# Mutating a nanobody against a Nonomuraea histidine kinase

Target, a signal transduction histidine kinase from Nonomuraea: MRGGRSLAETLGEDLDEWSARTGITVETWALPDHDVPPRLADGIRRALREALANVERFSRPRVVSVAITVSPSGLRMTVADDGEGTGWELAGLRAVFAELGGRVSANHLPGQGTTLTGVVARAR

Starting nanobody, numbered sequentially along the chain: QVQLVESGGGSVQAGGSLRLSCAASGSDVEDLNFGWYRQAPGKQRELVAAILDNNFTGYADFVKGRFTISRDNAKNTVYLQMNSLKPEDTAVYYCKAFENDFGNGRTFLAYWGQGTQVTVSS

Predicted complex (target, then binder):
């Protein structure tokens, strides 16, 4: 590994590996443009892993879109797919977001796909 | 119901510039996430640039700073400024929008425009 990897590089690699293994196309809309404290970085990676596991297992889409941003107001994560599956298992995602002090939900619209969203507000 | 109408496509020589517009109705553009996509003949549709409702932007590696996405809330329009165009940028360009559900439990639809042709000749 060349020097230290940024959070964006790490998340990008996670997405590439997942995409290559599953055959599902990943559209990356946004990744964090700066590094964050290790605990938050680990939480983001775990949350992404849990979200992608749900996409793979329950949605079976052709495409998933990912947006992950960190700003002074906090973390925002969106994972949206075009799959038809339902029956998502959110307990793992809820646990990760609860540990970070945030919340998460998923909404499915038949014929359109599922959108998973999570937020962690920044403490002052 | 959100509706998206693209415009600004056309023919241009390599090295030239074009600005695409995606005019929205039925919702405010500041409340939506937008992506510009393109599809060349015989290829898969691919994301080119995105702007989120929190103003974060993202770009595909193949644009390498040649394209800029922006939003004008007063005109309810999202733009894609395309500079230093290359023949491989020739494609139909589409605008896509979707709403965020940041824990509110609401279901939102994705919306697509009909596309606008961009042709770059050498």
């Amino acid at each position: 590994m060349r020097g230290g990897r940024s959070l964006a590089e790490t998340l990008g690699e996670d997405l590439d590996e997942w995409s290559a293994r599953t055959g599902i196309t990943v559209e990356t809309w946004a990744l964090p443009d700066h590094d964050v404290p290790p605990r938050l970085a680990d939480g983001i990676r775990r949350a992404l892993r849990e979200a992608l596991a749900n996409v793979e297992r329950f949605s079976r889409p052709r495409v998933v879109s990912v947006a992950i941003t960190v700003s002074p107001s906090g973390l925002r994560m969106t994972v949206a797919d075009d799959g038809e599956g339902t029956g998502w298992e959110l307990a793992g995602l809820r646990a990760v977001f609860a540990e970070l002090g945030g919340r998460v939900s998923a909404n499915h619209l038949p014929g359109q796909g599922t959108t998973l969203t999570g937020v962690v507000a920044r403490a002052r | 119901q959100v509706q998206l109408v693209e415009s600004g496509g056309g023919s241009v020589q390599a090295g030239g510039s074009l600005r695409l517009s995606c005019a929205a109705s039925g919702s405010d553009v500041e409340d939506l996430n937008f992506g510009w996509y393109r599809q060349a003949p015989g290829k898969q549709r691919e994301l080119v640039a995105a702007i989120l409702d929190n103003n974060f932007t993202g770009y595909a590696d193949f644009v390498k700073g040649r394209f800029t996405i922006s939003r004008d809330n007063a005109k309810n329009t999202v733009y894609l400024q395309m500079n230093s165009l290359k023949p491989e940028d020739t494609a139909v360009y589409y605008c896509k929008a979707f709403e965020n559900d940041f824990g509110n439990g609401r279901t939102f639809l994705a919306y697509w425009g009909q596309g606008t042709q961009v042709t770059v000749s050498s």

All structures and binding effects described here are computed predictions, not measurements.

## 1. G58R

G58 in the binder's CDR2 only grazes target W29. Predicted affinity decreases sharply, and the starting design stays. No reliable pose emerges, perhaps because a long, charged side chain cannot fit where glycine sits.

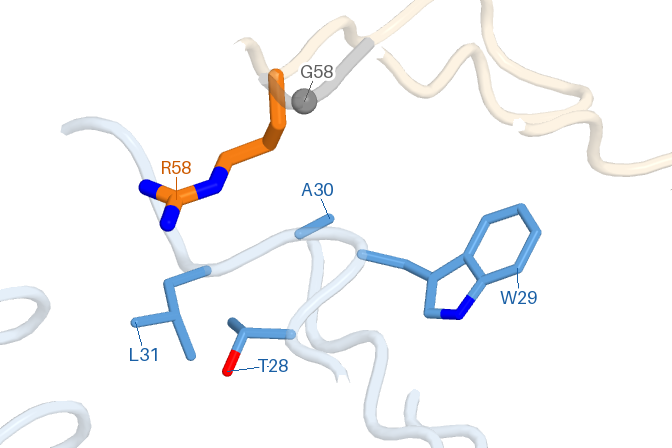
G58R near target W29 and A30, with the old residue gray, the new one orange and target residues blue. In every panel, a dashed line is a polar contact in that particular model; the text goes by what most predictions agree on, which may be fewer bonds.

## 2. A50M+D53M

In CDR2, A50 rests against target W29 and D53 forms a salt bridge with target R76. This mutant is a much poorer predicted binder, without a dependable pose, and is discarded. Crowding at W29, loss of the charge pair or both could be responsible.

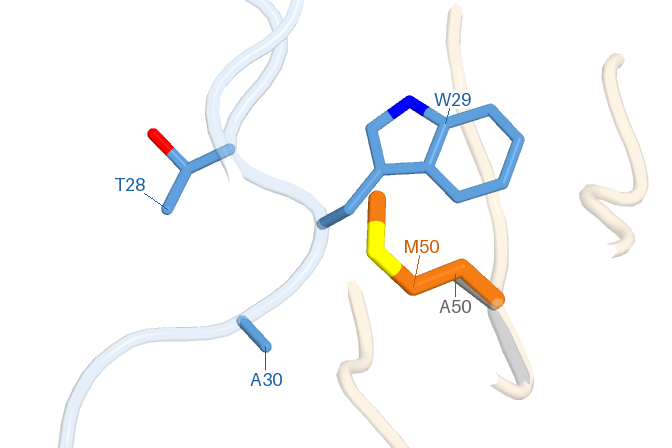
A50M overlaid on the earlier design's pose, beside target T28, W29 and A30.

## 3. F108L

F108 in CDR3 makes marginal contact with target L109. Predicted affinity is about unchanged, so phenylalanine stays. Leucine lies against target T115, and either hydrophobic side chain seems acceptable in this background.

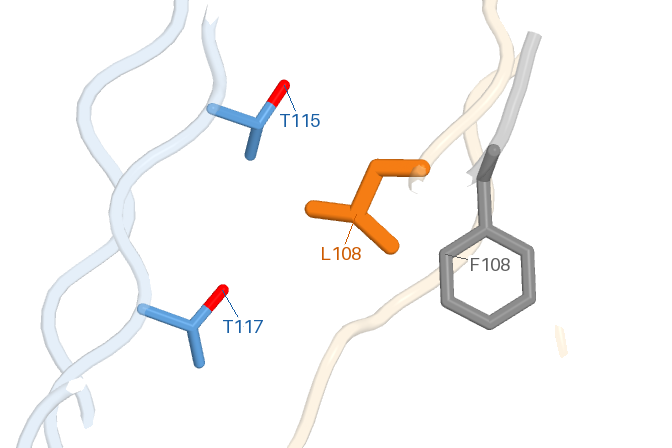
F108L with target T115 and T117.

## 4. N33W

N33 in CDR1 hardly reaches target W29. Predicted affinity increases, making this the best design so far. Tryptophan packs against target W29, A67 and T78. Its broad ring probably covers nonpolar surface on these strands that the small, polar asparagine leaves exposed.

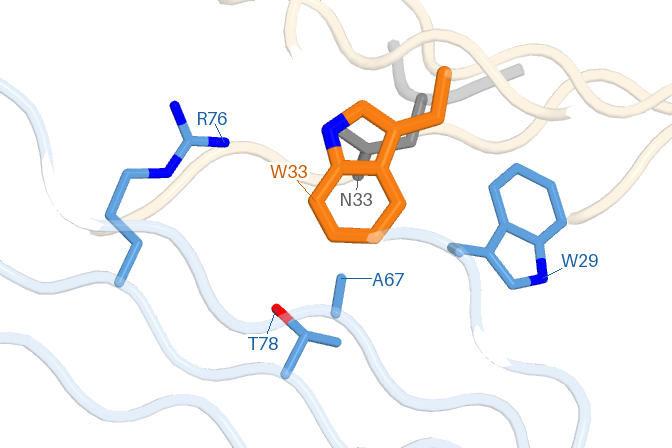
N33W with target W29, A67, R76 and T78.

## 5. F98M+R106G

In CDR3, F98 lies against target W29, while R106 has no consistent partner. The pair gives a better predicted binder and is carried forward with N33W. M98 keeps the W29 contact, and G106 grazes target T115. Flexible methionine may fit better beside binder W33, or glycine may relax the loop, but the contacts do not settle it.

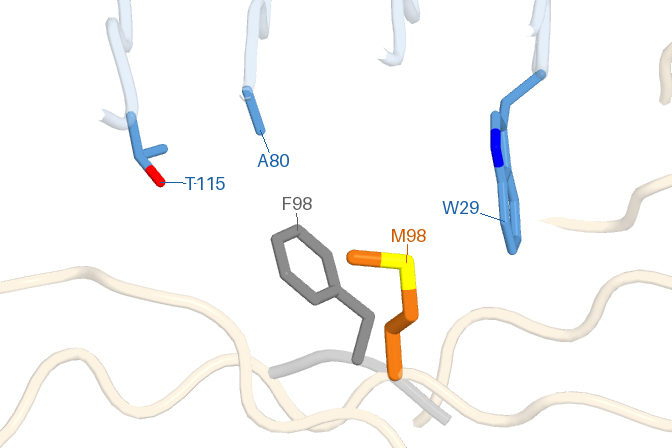
F98M with target W29, A80 and T115.

## 6. F34V+T107V

F34 in CDR1 brushes target W29, and T107 in CDR3 leans on target L109. Predicted affinity increases, and both mutations join the best design so far.

V34 remains peripheral, whereas V107 packs against target N107, H108 and L109. Elsewhere, binder K96 gains a salt bridge to target E27, binder F108 a backbone hydrogen bond to target T115, and binder L109 contact with target Q112. Binder G58 loses its backbone hydrogen bond to target W29. Exchanging threonine's hydroxyl for a methyl may seat CDR3 better, though V34 could also contribute.

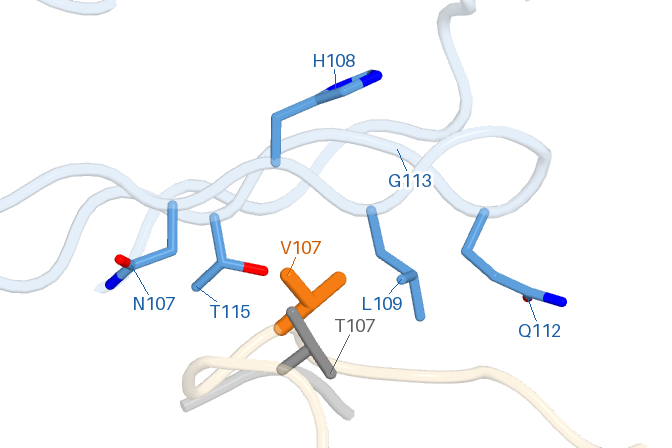
T107V with target N107, H108, L109 and Q112.

## 7. L52R+N104Y

L52 in CDR2 packs against target W29, and N104 in CDR3 against target L109. A large decrease in predicted affinity rules the pair out. The mutant cannot be placed with confidence. Arginine may be ill suited beside the W29 ring and near positively charged target R76, although its effect is not isolated.

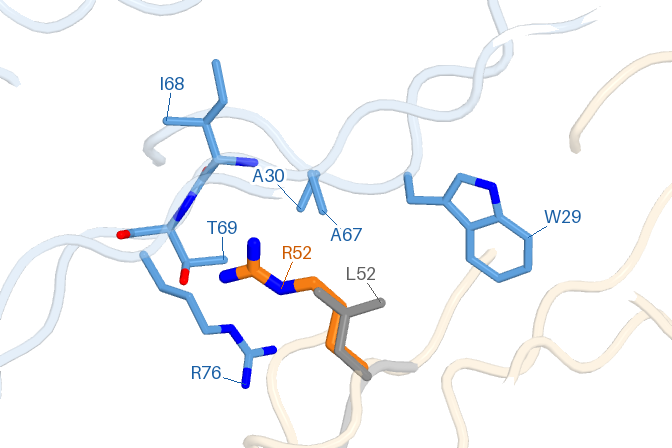
L52R overlaid on the earlier design's pose, near target W29, A67, T69 and R76.

## 8. F56Q

F56 in CDR2 contacts target A30 and T69. The mutant is a poorer predicted binder and is dropped. Glutamine retains T69 but not A30. That loss may contribute, though it does not establish that a ring is required here.

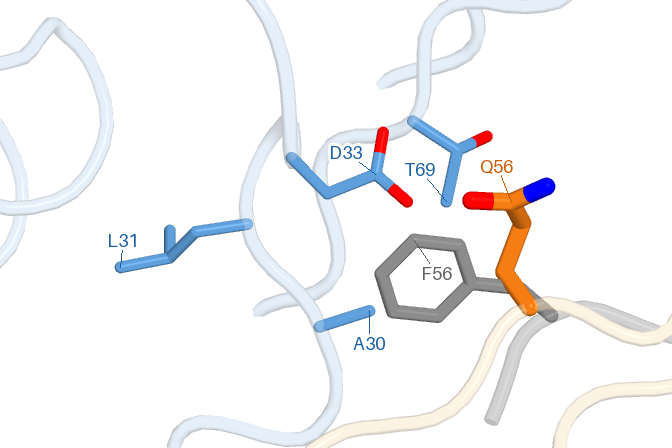
F56Q with target A30, L31, D33 and T69.

## 9. L52G+N54K

In CDR2, L52 meets target W29, while N54 hydrogen-bonds to target T69 and rests against target R76. Predicted affinity decreases steeply, so neither mutation is kept. No trustworthy pose results. Glycine removes a hydrophobic side chain and lysine may repel R76, so either could do harm.

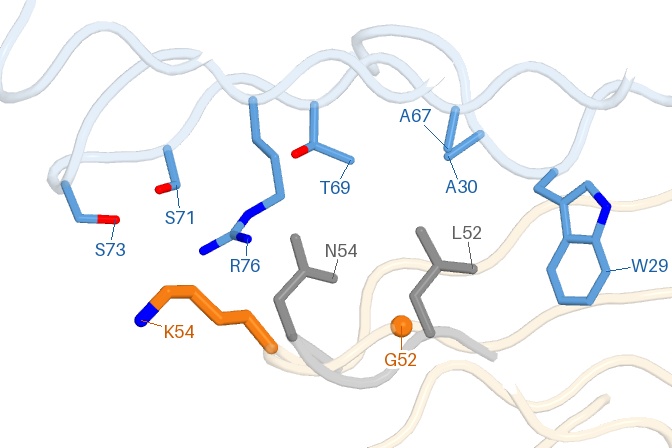
L52G+N54K with target W29, T69 and R76.

## 10. K96W

K96, at the base of CDR3, forms a salt bridge with target E27 and lies along target W29. The result is a far poorer predicted binder, and lysine stays. The pose is uncertain, but tryptophan cannot pair with glutamate's charge and is probably too bulky here.

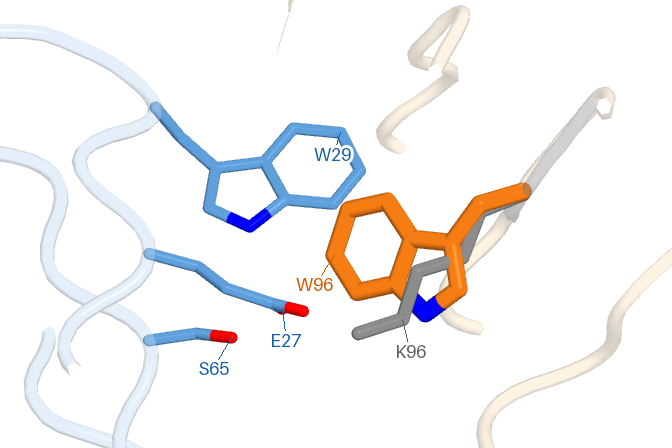
K96W overlaid on the earlier design's pose, beside target E27, W29 and S65.

## 11. G35N+V107I

G35 in CDR1 skims target W29, and V107 in CDR3 spans target N107, H108 and L109. Predicted affinity decreases greatly, and the mutant is set aside. N35 now presses against W29, while I107 keeps only L109. Both side chains grow, so either may overfill a snug site.

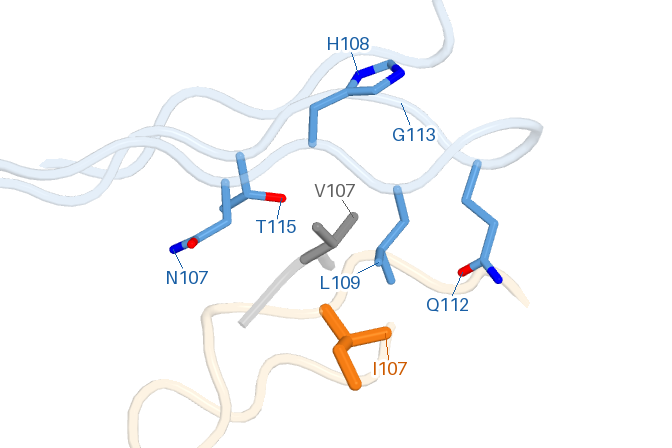
V107I with target N107, H108 and L109.

## 12. V107A

Binder V107 lies across the target strand at N107, H108 and L109. Alanine makes a poorer predicted binder, so valine is retained. A107 scarcely reaches target L109, and binder F108 loses its backbone hydrogen bond to target T115. Valine's branched side chain probably both supplies packing and steadies the neighboring backbone.

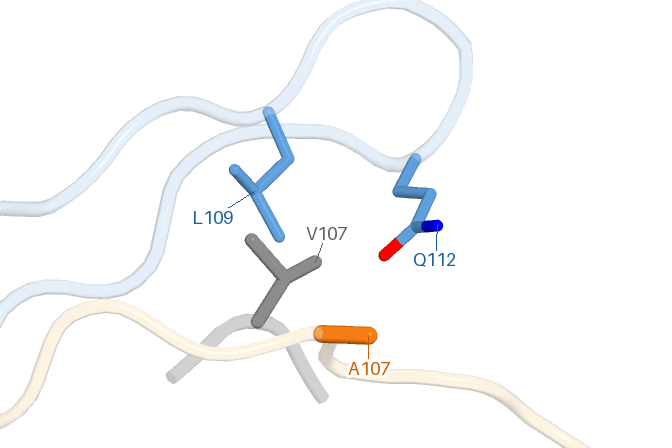
V107A near target L109 and Q112, with the earlier binder overlaid on the new pose.

## 13. F56S+N104Y

F56 in CDR2 sits against target A30 and T69, and N104 in CDR3 against target L109. Predicted affinity stays about level, and the best design so far stands. S56 only brushes A30 and T69, and Y104 finds no stable partner. Binder N54 also loses its packing with target R76, K96 its salt bridge to target E27, and F108 its hydrogen bond to target T115. The contacts do not explain why these losses are tolerated.

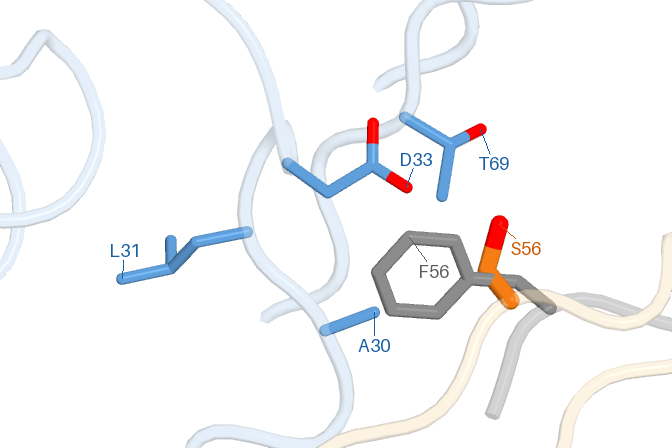
F56S with target A30, L31, D33 and T69.

## 14. N54G+V107A

Binder N54 hydrogen-bonds to target T69 and touches target R76, while binder V107 covers target N107, H108 and L109. This is a much poorer predicted binder and is not kept. G54 makes no lasting contact, A107 holds only target L109, and binder K96 loses its salt bridge. The drop exceeds that of V107A alone, suggesting that asparagine contributes at position 54.

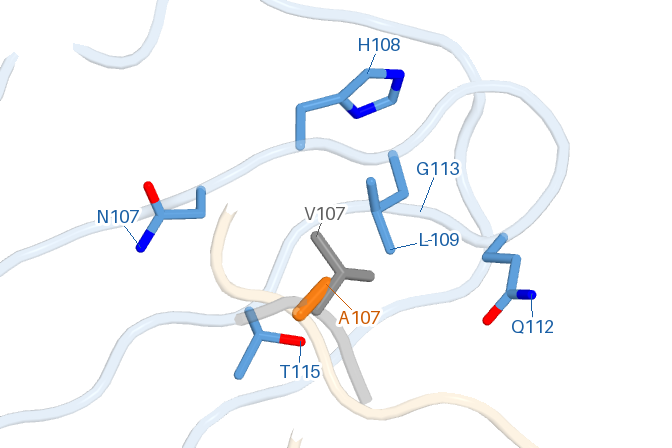
V107A with target N107, H108, L109 and T115.

## 15. G35P+F56Y

G35 in CDR1 lightly touches target W29, and F56 in CDR2 contacts target A30 and T69. Predicted affinity decreases sharply, and both mutations are discarded.

The pose shifts. Y56 spreads over target A30, P32, D33, T69 and V70, hydrogen-bonding to D33 and the V70 backbone, and binder G58 and F102 also gain contacts. However, as P35 meets target W29, binder L52 and K96 lose that ring, and the salt bridge to target E27 breaks. Proline may disturb the center more than the added contacts can repay, though tyrosine could share the blame.

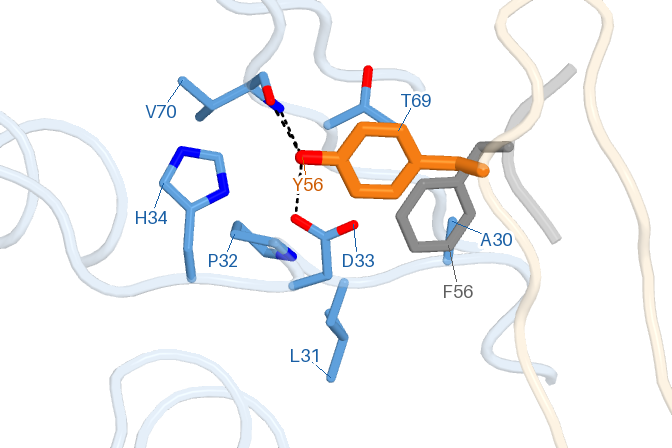
F56Y with target A30, P32, D33, T69 and V70.

## 16. K96T+F108L

In CDR3, K96 pairs with target E27 and touches target W29. F108 packs against target T78 and T115, with a backbone hydrogen bond to the latter. The mutant is a far poorer predicted binder and goes no further.

T96 keeps W29 but loses the salt bridge, while L108 keeps the hydrogen bond and moves onto target A80. The missing charge is a plausible cause. F108L was tolerated earlier, but before phenylalanine made these contacts, so it may also matter.

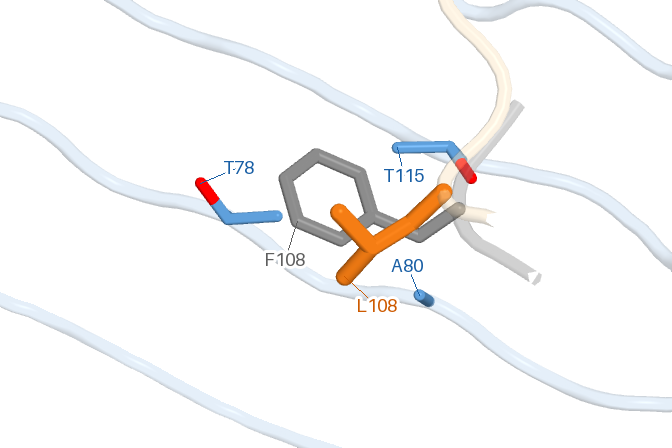
F108L with target T78, A80 and T115.

## 17. N54R+F108N

N54 in CDR2 engages target T69 and R76, and F108 in CDR3 engages target T78 and T115. Predicted affinity decreases by a wide margin, leaving the best design so far unchanged. R54 hydrogen-bonds to target S73 but brings positive charge close to R76, while N108 hardly touches T78 and T115. Binder F102 gains contact with target T117, but the K96 salt bridge and other CDR3 packing are lost. Repulsion and reduced hydrophobic contact may both contribute.

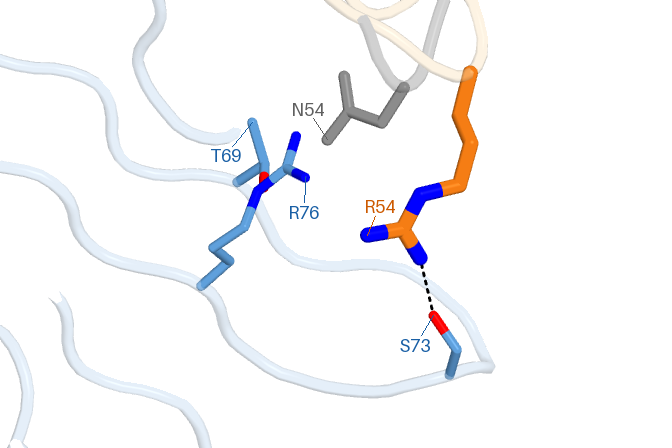
N54R with target T69, S73 and R76.

## 18. F108Q

Binder F108 rests on target T78 and T115 and hydrogen-bonds to T115 through its backbone. The mutation yields a poorer predicted binder and is not adopted. Q108 merely grazes target A80 and T115. Binder F102 gains contact with target R76, but K96 leaves target W29 and V107 leaves target N107 and H108. A hydrophobic side chain at 108 probably helps hold CDR3 in place.

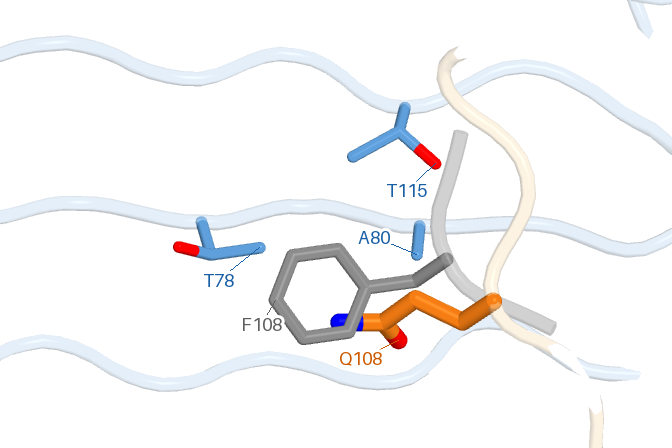
F108Q with target T78, A80 and T115.

## The final design and what this target wants

The best design overall is mutant 6, carrying N33W+F34V+F98M+R106G+T107V. It is a far better predicted binder than the starting nanobody, with a confidently modelled interface.

Final sequence: QVQLVESGGGSVQAGGSLRLSCAASGSDVEDLWVGWYRQAPGKQRELVAAILDNNFTGYADFVKGRFTISRDNAKNTVYLQMNSLKPEDTAVYYCKAMENDFGNGGVFLAYWGQGTQVTVSS

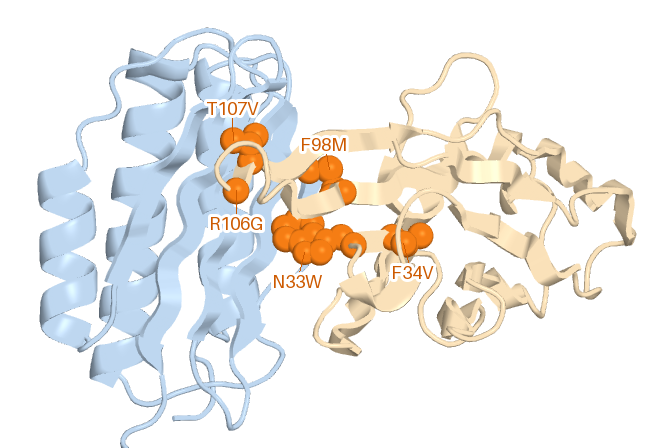
The final complex, with the target pale blue, the binder pale orange and side chains that differ from the start as orange spheres.

The predictions favor nonpolar packing around target W29, supplied by binder W33, A50, L52 and M98. Tryptophan at 33 is the only gain traced to a single mutation. On the neighboring strands, they favor valine at binder 107 against target N107, H108 and L109, and a hydrophobic residue at binder 108 near target T78 and T115.

Around this core, they favor complementary polar groups: binder K96 and framework Y37 with target E27, binder D53 with target R76, and binder N54 with target T69. Preferences at binder 56 and 104 are less clear.

The predictions argue against arginine at binder 58, tryptophan at 96, alanine at 107 and glutamine at 108. On the weaker evidence of paired mutations, they also disfavor enlarging binder G35 or A50, removing the charge of D53 or K96, and placing positive residues at 52 or 54, near target R76.